Q: The target is an ABM domain-containing protein from a Candidatus Bathyarchaeota archaeon.

Target sequence: MFIVVYHYKVPPEKAREYVLLERRAMEICLEHGCLGIELYRDAEDPSHWMEIERFRDEEHYLKVREAVEGDERMKRLYEEFANLIDVERCEAEKRIYLRML

Starting minibinder: MFDLVISAKEDEEGNYKIVILQISEDSPVLQKYISDKAYKKEEAERIAKKLQEKVEEAKKKLTMEELKELLSKAIEEVEAE

The predicted pose of the binder on its target:
Amino acid sequence: MFIVVYHYKVPPEKAREYVLLERRAMEICLEHGCLGIELYRDAEDPSHWMEIERFRDEEHYLKVREAVEGDERMKRLYEEFANLIDVERCEAEKRIYLRML
Amino acid sequence: MFDLVISAKEDEEGNYKIVILQISEDSPVLQKYISDKAYKKEEAERIAKKLQEKVEEAKKKLTMEELKELLSKAIEEVEAE
């Protein structure tokens, strides 16, 4: 099990719009073989989000990522994302985890 | 979340700047670039589209520095039209 975890900020007033956008992105990722995607918001900081994407292994992750990046539907989502957020203030981190149990 | 975003984004004055957002395994903190110059909407959209095409043609992962180099070329091509 190979997990990609994102932590990032979304303005709380944009949360609904972001969820709708992310559902469309998630659908595309799942069509290309991603095993599951979960989206969480921090219980104490409503601007802080965590996203978990699951893959079998690194090879599977890289193949799905390449397929998603080449999907023409993603271009519209990139535009919508850029218009939704404050690009100058956006923050994000990405980390990869391997299952140990 | 999106690992690479290339887009034209309206500024407060009604013009458009080119935005690049990138995050990857090798660069795990989001990198951001916003062009200094703003363009009319149609020009900015063409620049962003050309940049996206150049990225797809590269067929490899690009650093932010490489993306900015391709952006400069895309701008030159649009301005020469």

A: Every structure and effect described here is computed by prediction rather than measured.

Q: What does L21W, in the binder's second strand, do?

A: It is predicted to impair binding severely. The binder's L21 rests against target F81 and C90, whereas the mutant has no reliable docked structure. Tryptophan is probably too bulky for that space.

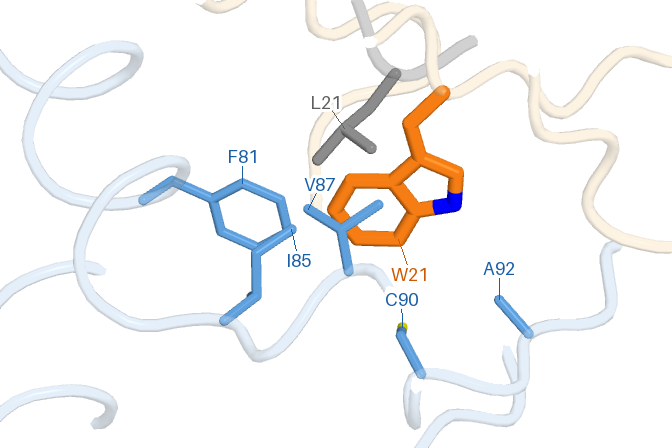
Binder substitution L21W near target F81, V87 and C90, with the old side chain gray, the new one orange and target residues blue. The close-ups each come from a single predicted structure, whose polar contacts are dashed; the text goes by what most predictions agree on, which may be fewer bonds.

Q: What about D26K in a loop with K49Y in the first helix?

A: This mutant is a better predicted binder and becomes the template, the design on which further substitutions are made. Neither position touches the target consistently, before or after. The binder's M1 gains a backbone hydrogen bond to target Y18 while other packing is lost, so the contacts offer no clear explanation.

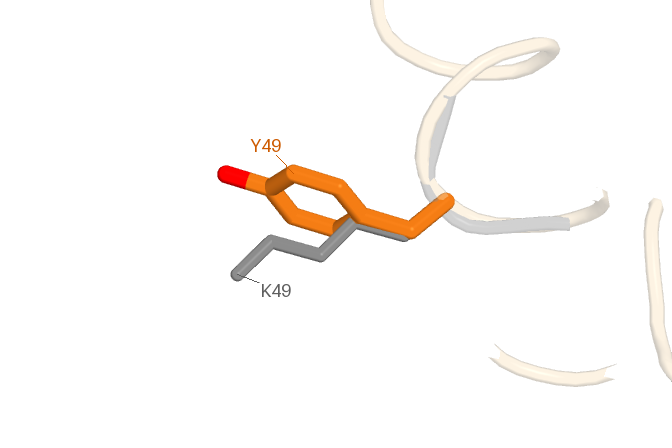
Binder substitution K49Y, with no target residue near enough to draw.

Q: And the loop substitutions E25D and D36E?

A: They are predicted to be tolerated, without benefit, so the template stays. The shorter D25 keeps glutamate's hydrogen bond to target Y61 and its salt bridges with R65 and K94. Binder position 36 makes no lasting contact either way.

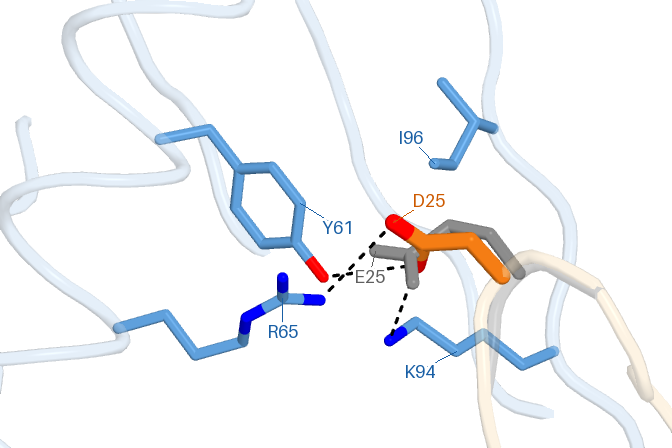
Binder substitution E25D with target Y61, R65, K94 and I96.

Q: How does E25L fare with L30F, in the third strand?

A: The mutant is expected to be a far weaker binder and is dropped. No dependable complex emerges. Leucine cannot make E25's salt bridges, and phenylalanine may crowd the spot where L30 lies against target C90 and A92. Either could be responsible.

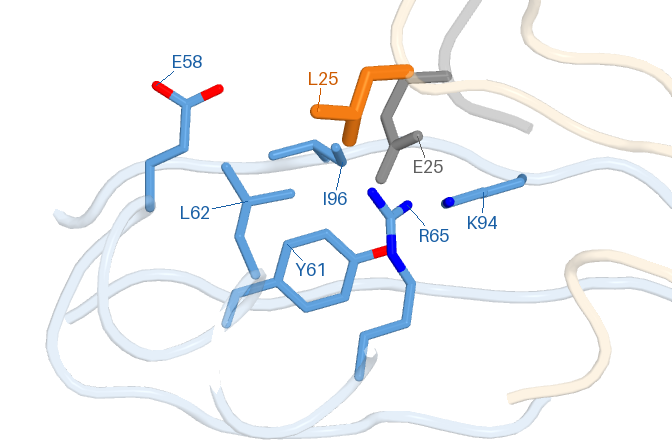
Binder substitution E25L with target Y61, R65, K94 and their neighbors.

Q: What of S7L in the first strand with K61R in a loop?

A: The pair is predicted to impair binding and is not kept. L7 packs against target A82, which serine only grazed, and R61 repeats lysine's contacts with target R65 and E69. However, the binder's M1 loses backbone hydrogen bonds and F2 loses contact with target L21. The larger leucine might displace the N-terminus, but it is not tested alone.

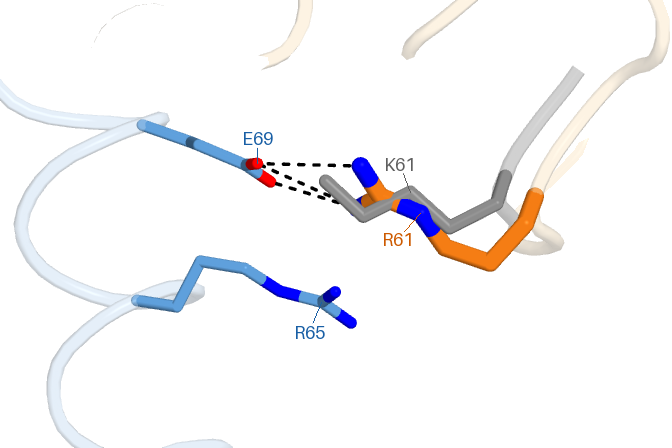
Binder substitution K61R beside target R65 and E69.

Q: What happens with F2V, in the N-terminal loop?

A: It is predicted to be very damaging, so F2 stays. Phenylalanine fills a hydrophobic pocket formed by the target's helical residues L21, A25, M74, L77, Y78 and F81. Valine reaches only Y78, and the binder's neighboring M1 loses contacts too. The large ring appears to anchor this end of the chain.

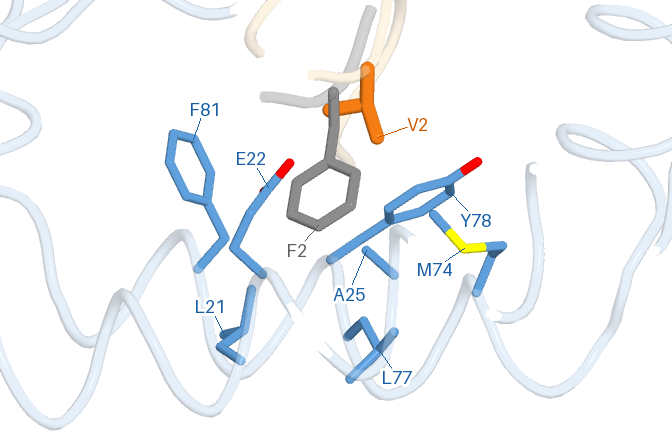
Binder substitution F2V among target L21, A25, M74, L77, Y78 and F81.

Q: And L30D?

A: This is a much poorer predicted binder, also discarded. L30 packs against target C90 and A92 and forms a backbone hydrogen bond with A92, as paired strands do. D30 holds no stable contact, and the binder's Q31 meets A92 instead. Aspartate suits neither strands nor nonpolar surfaces, which probably shifts the pairing.

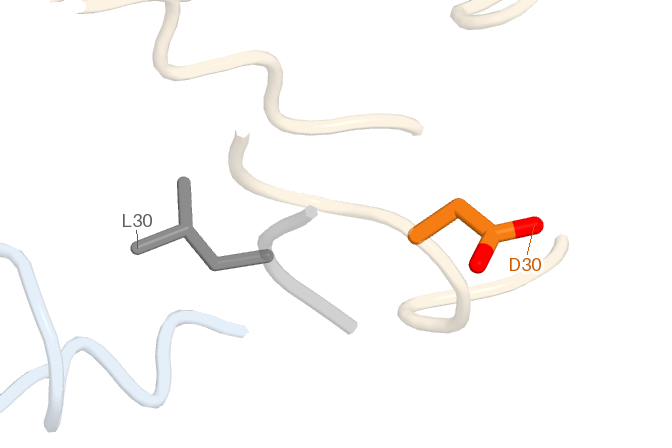
Binder substitution L30D, with the old binder overlaid on the new pose and no target residue near enough to draw.

Q: What do F2E, L21F, S24V and E56K do together?

A: They are predicted to impair binding heavily, and none is retained. The mutant cannot be placed on the target with confidence. Swapping the pocket-filling F2 for a charged residue is a likely cause, though the binder's L21 also grows beside target F81. S24 and E56 only brushed target K94 and K75, respectively.

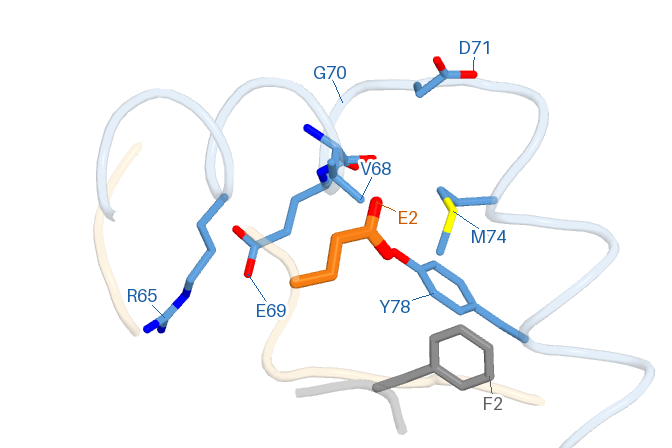
Binder substitution F2E, overlaid on the earlier design's pose, near target E69, M74 and Y78.

Q: What about P28G, at the start of the third strand?

A: It is predicted to be advantageous, giving a new template. Both residues make a backbone hydrogen bond with target K94. Elsewhere, the binder's M1 gains packing on target F81 and D3 on K94, while E25 loses its hydrogen bond to Y61. Glycine's flexibility may let the strand settle more comfortably.

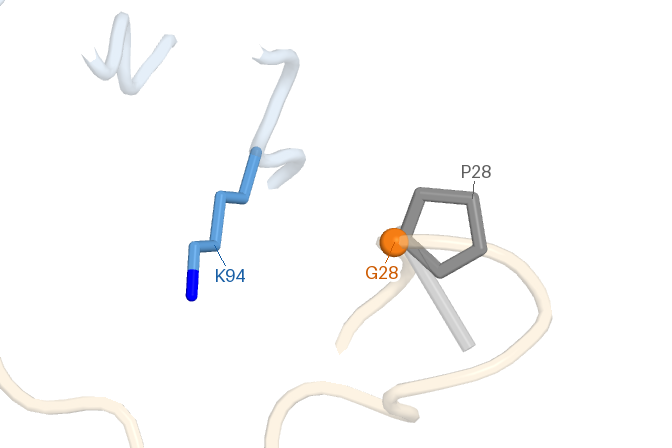
Binder substitution P28G beside target K94.

Q: How does E45Q, in the first helix, fare?

A: Predicted binding is essentially unchanged, and the template stands. Glutamine removes a negative charge near target E79 and hardly touches that residue. The repulsion apparently costs little.

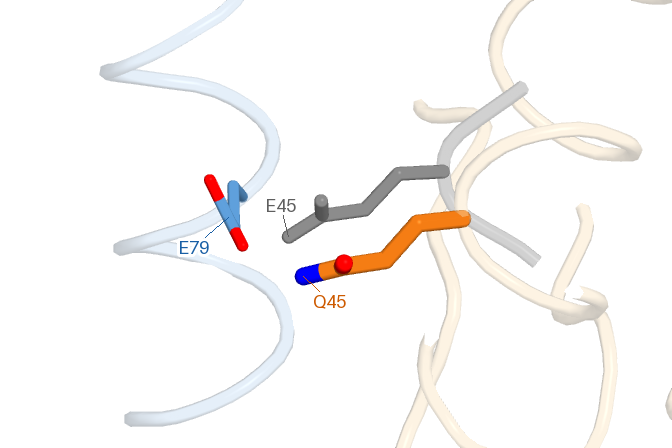
Binder substitution E45Q beside target E79.

Q: And E45Q combined with A8P in the first strand?

A: This mutant is expected to be a stronger binder, and both substitutions carry forward. Q45 has no persistent contact, and P8 only skims target N83, as alanine did. Since E45Q alone is neutral, proline probably makes the difference, perhaps by restraining the backbone.

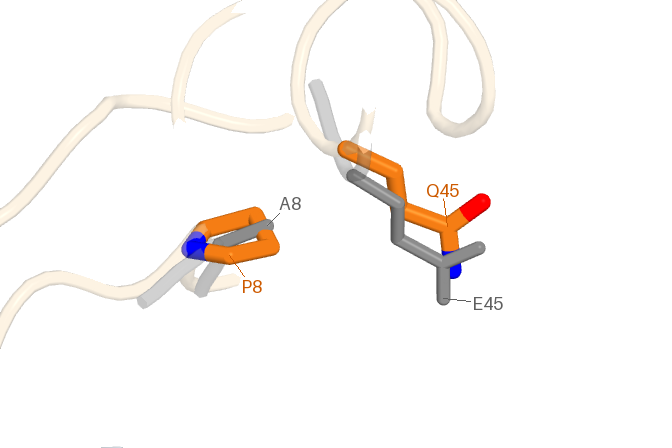
Binder substitutions A8P and E45Q, with no target residue near enough to draw.

Q: What comes of I23F and K32R, in the second and third strands?

A: They are predicted to be tolerated but no better, so neither is adopted. F23 adds target A92 and E93 to isoleucine's contacts with Y6 and K94. R32, like lysine, hydrogen-bonds to the target backbone around C90. Losses elsewhere, including the bond from binder D3 to target Y6, may offset the extra packing.

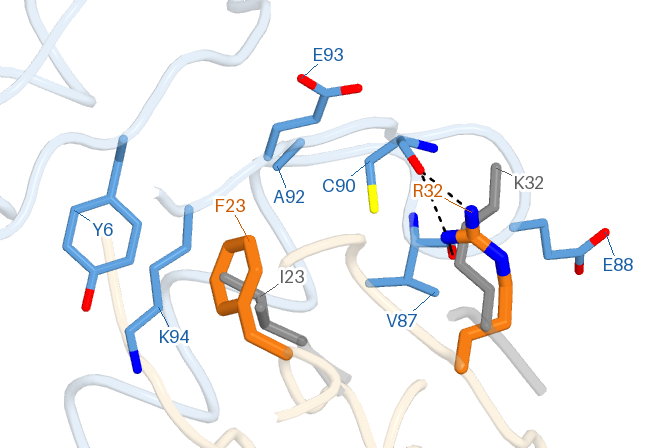
Binder substitutions K32R and I23F with target Y6, V87, C90, A92 and K94.

Q: What about M1G, S7A, S27N and V29K?

A: The set is predicted to improve binding and becomes the template. G1 gives up methionine's packing, and its backbone bonds to target E51 and E53 instead of E22 and E51. A7 fits against target Y78 and E79, which serine barely reached. K29 keeps valine's contact with target E93, and position 27 stays out of contact. The binder's D3 and P8 also gain hydrogen bonds to target Y61 and N83, respectively. No single substitution can be credited.

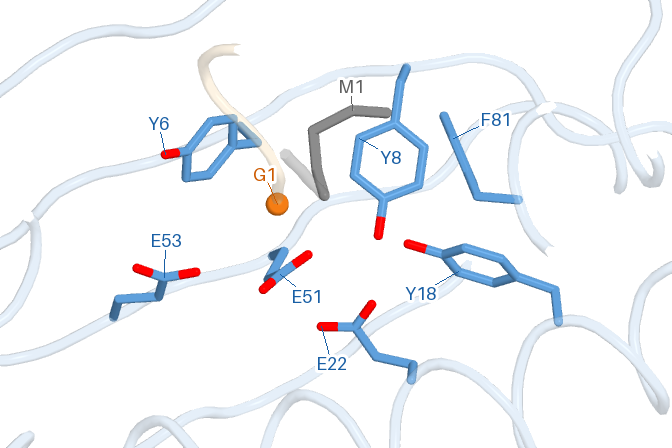
Binder substitution M1G with target Y6, Y8, E22, E51, E53 and F81.

Q: And F2W, D3E, L4A and E25Q?

A: This is an equally good predicted binder, and the template remains. W2 occupies the phenylalanine pocket and adds hydrogen bonds to target Y18 and E22. E3 preserves aspartate's bonds to target Y6, Y61, R65 and K94. A4, like leucine, is peripheral, while Q25 loses the salt bridge with target R65. Gains and losses may cancel.

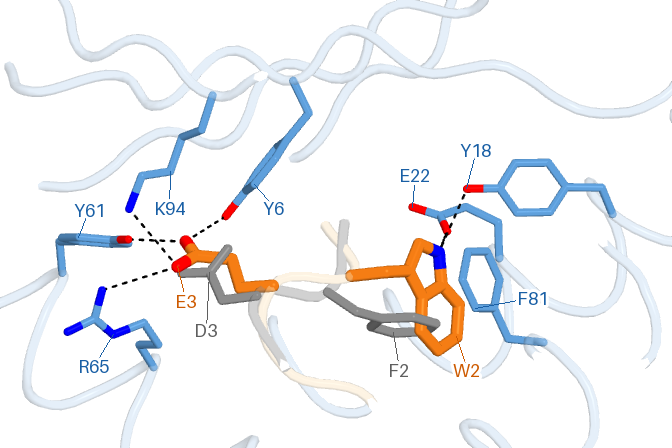
Binder substitutions F2W and D3E with target Y6, Y18, E22, Y61, R65, F81 and K94.

Q: What does E10K, in the first strand, do with K61R?

A: The pair is predicted to be advantageous and forms the new template. K10 keeps the backbone hydrogen bond to target N83. R61 is still near the like-charged target R65, but makes a salt bridge with E69 that lysine lacks in this background. That may help, although K61R also appears in the poorer S7L mutant, so its own contribution is uncertain.

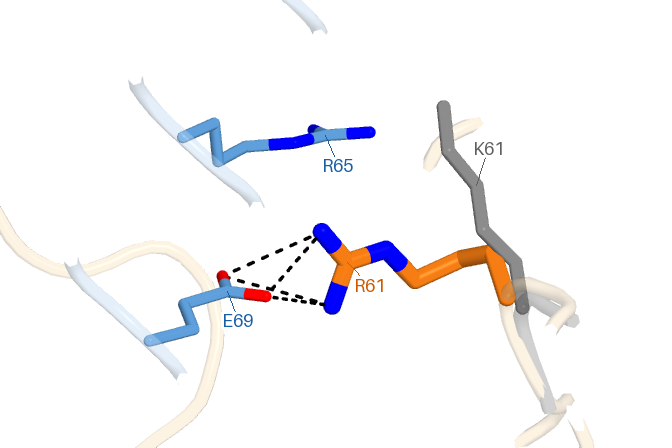
Binder substitution K61R with target R65 and E69.

Q: How about E25D with G28P?

A: The mutant is expected to be a weaker binder and is set aside. D25 adds a salt bridge with target K94 to the one with R65, and P28 keeps the backbone bond to K94. However, the binder's D3 loses packing on target R65 and sits near the negative E69. E25D was tolerated earlier and P28G helped, so restoring proline is the likelier cause.

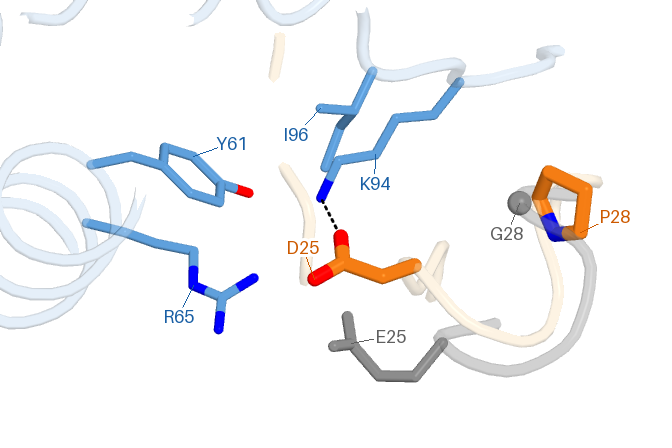
Binder substitutions E25D and G28P with target Y61, R65, K94 and I96.

Q: Which design is best overall?

A: The template completed by E10K and K61R, a far better predicted binder than the start, with a confidently modelled interface. It also carries M1G, S7A, A8P, D26K, S27N, P28G, V29K, E45Q and K49Y.

Final sequence: GFDLVIAPKKDEEGNYKIVILQISEKNGKLQKYISDKAYKKEEAQRIAYKLQEKVEEAKKRLTMEELKELLSKAIEEVEAE

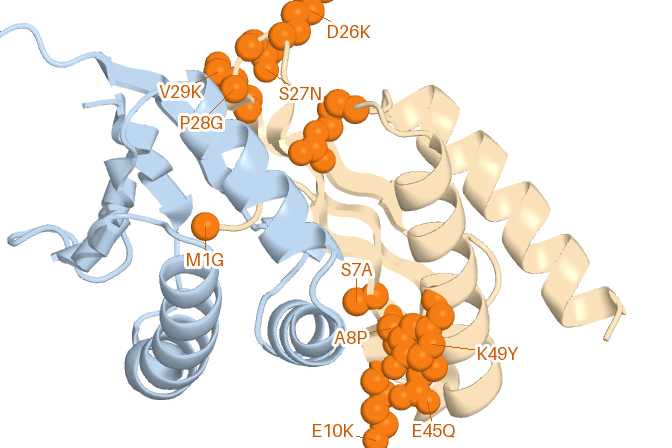
The final complex, with the target pale blue, the binder pale orange and side chains that differ from the start as orange spheres.

Q: What does this target want from a binder?

A: The predictions favor a large aromatic at binder position 2, filling the pocket by target Y78 and F81, with leucines at 21 against F81 and at 30 against C90 and A92. They favor backbone pairing from binder 28 and 30 to target K94 and A92, with glycine preferred to proline at 28.

The best models also have an acidic residue at binder 3 facing target R65 and K94, a basic one at 32 reaching the backbone near C90, and proline at 8. Glycine at 1, alanine at 7 and arginine at 61 fit well, though their support comes only from combined substitutions.

The predictions argue against a small or charged residue at binder 2, tryptophan at 21 and aspartate at 30. Less certainly, they disfavor leucine at 7 or 25 and phenylalanine at 21 or 30.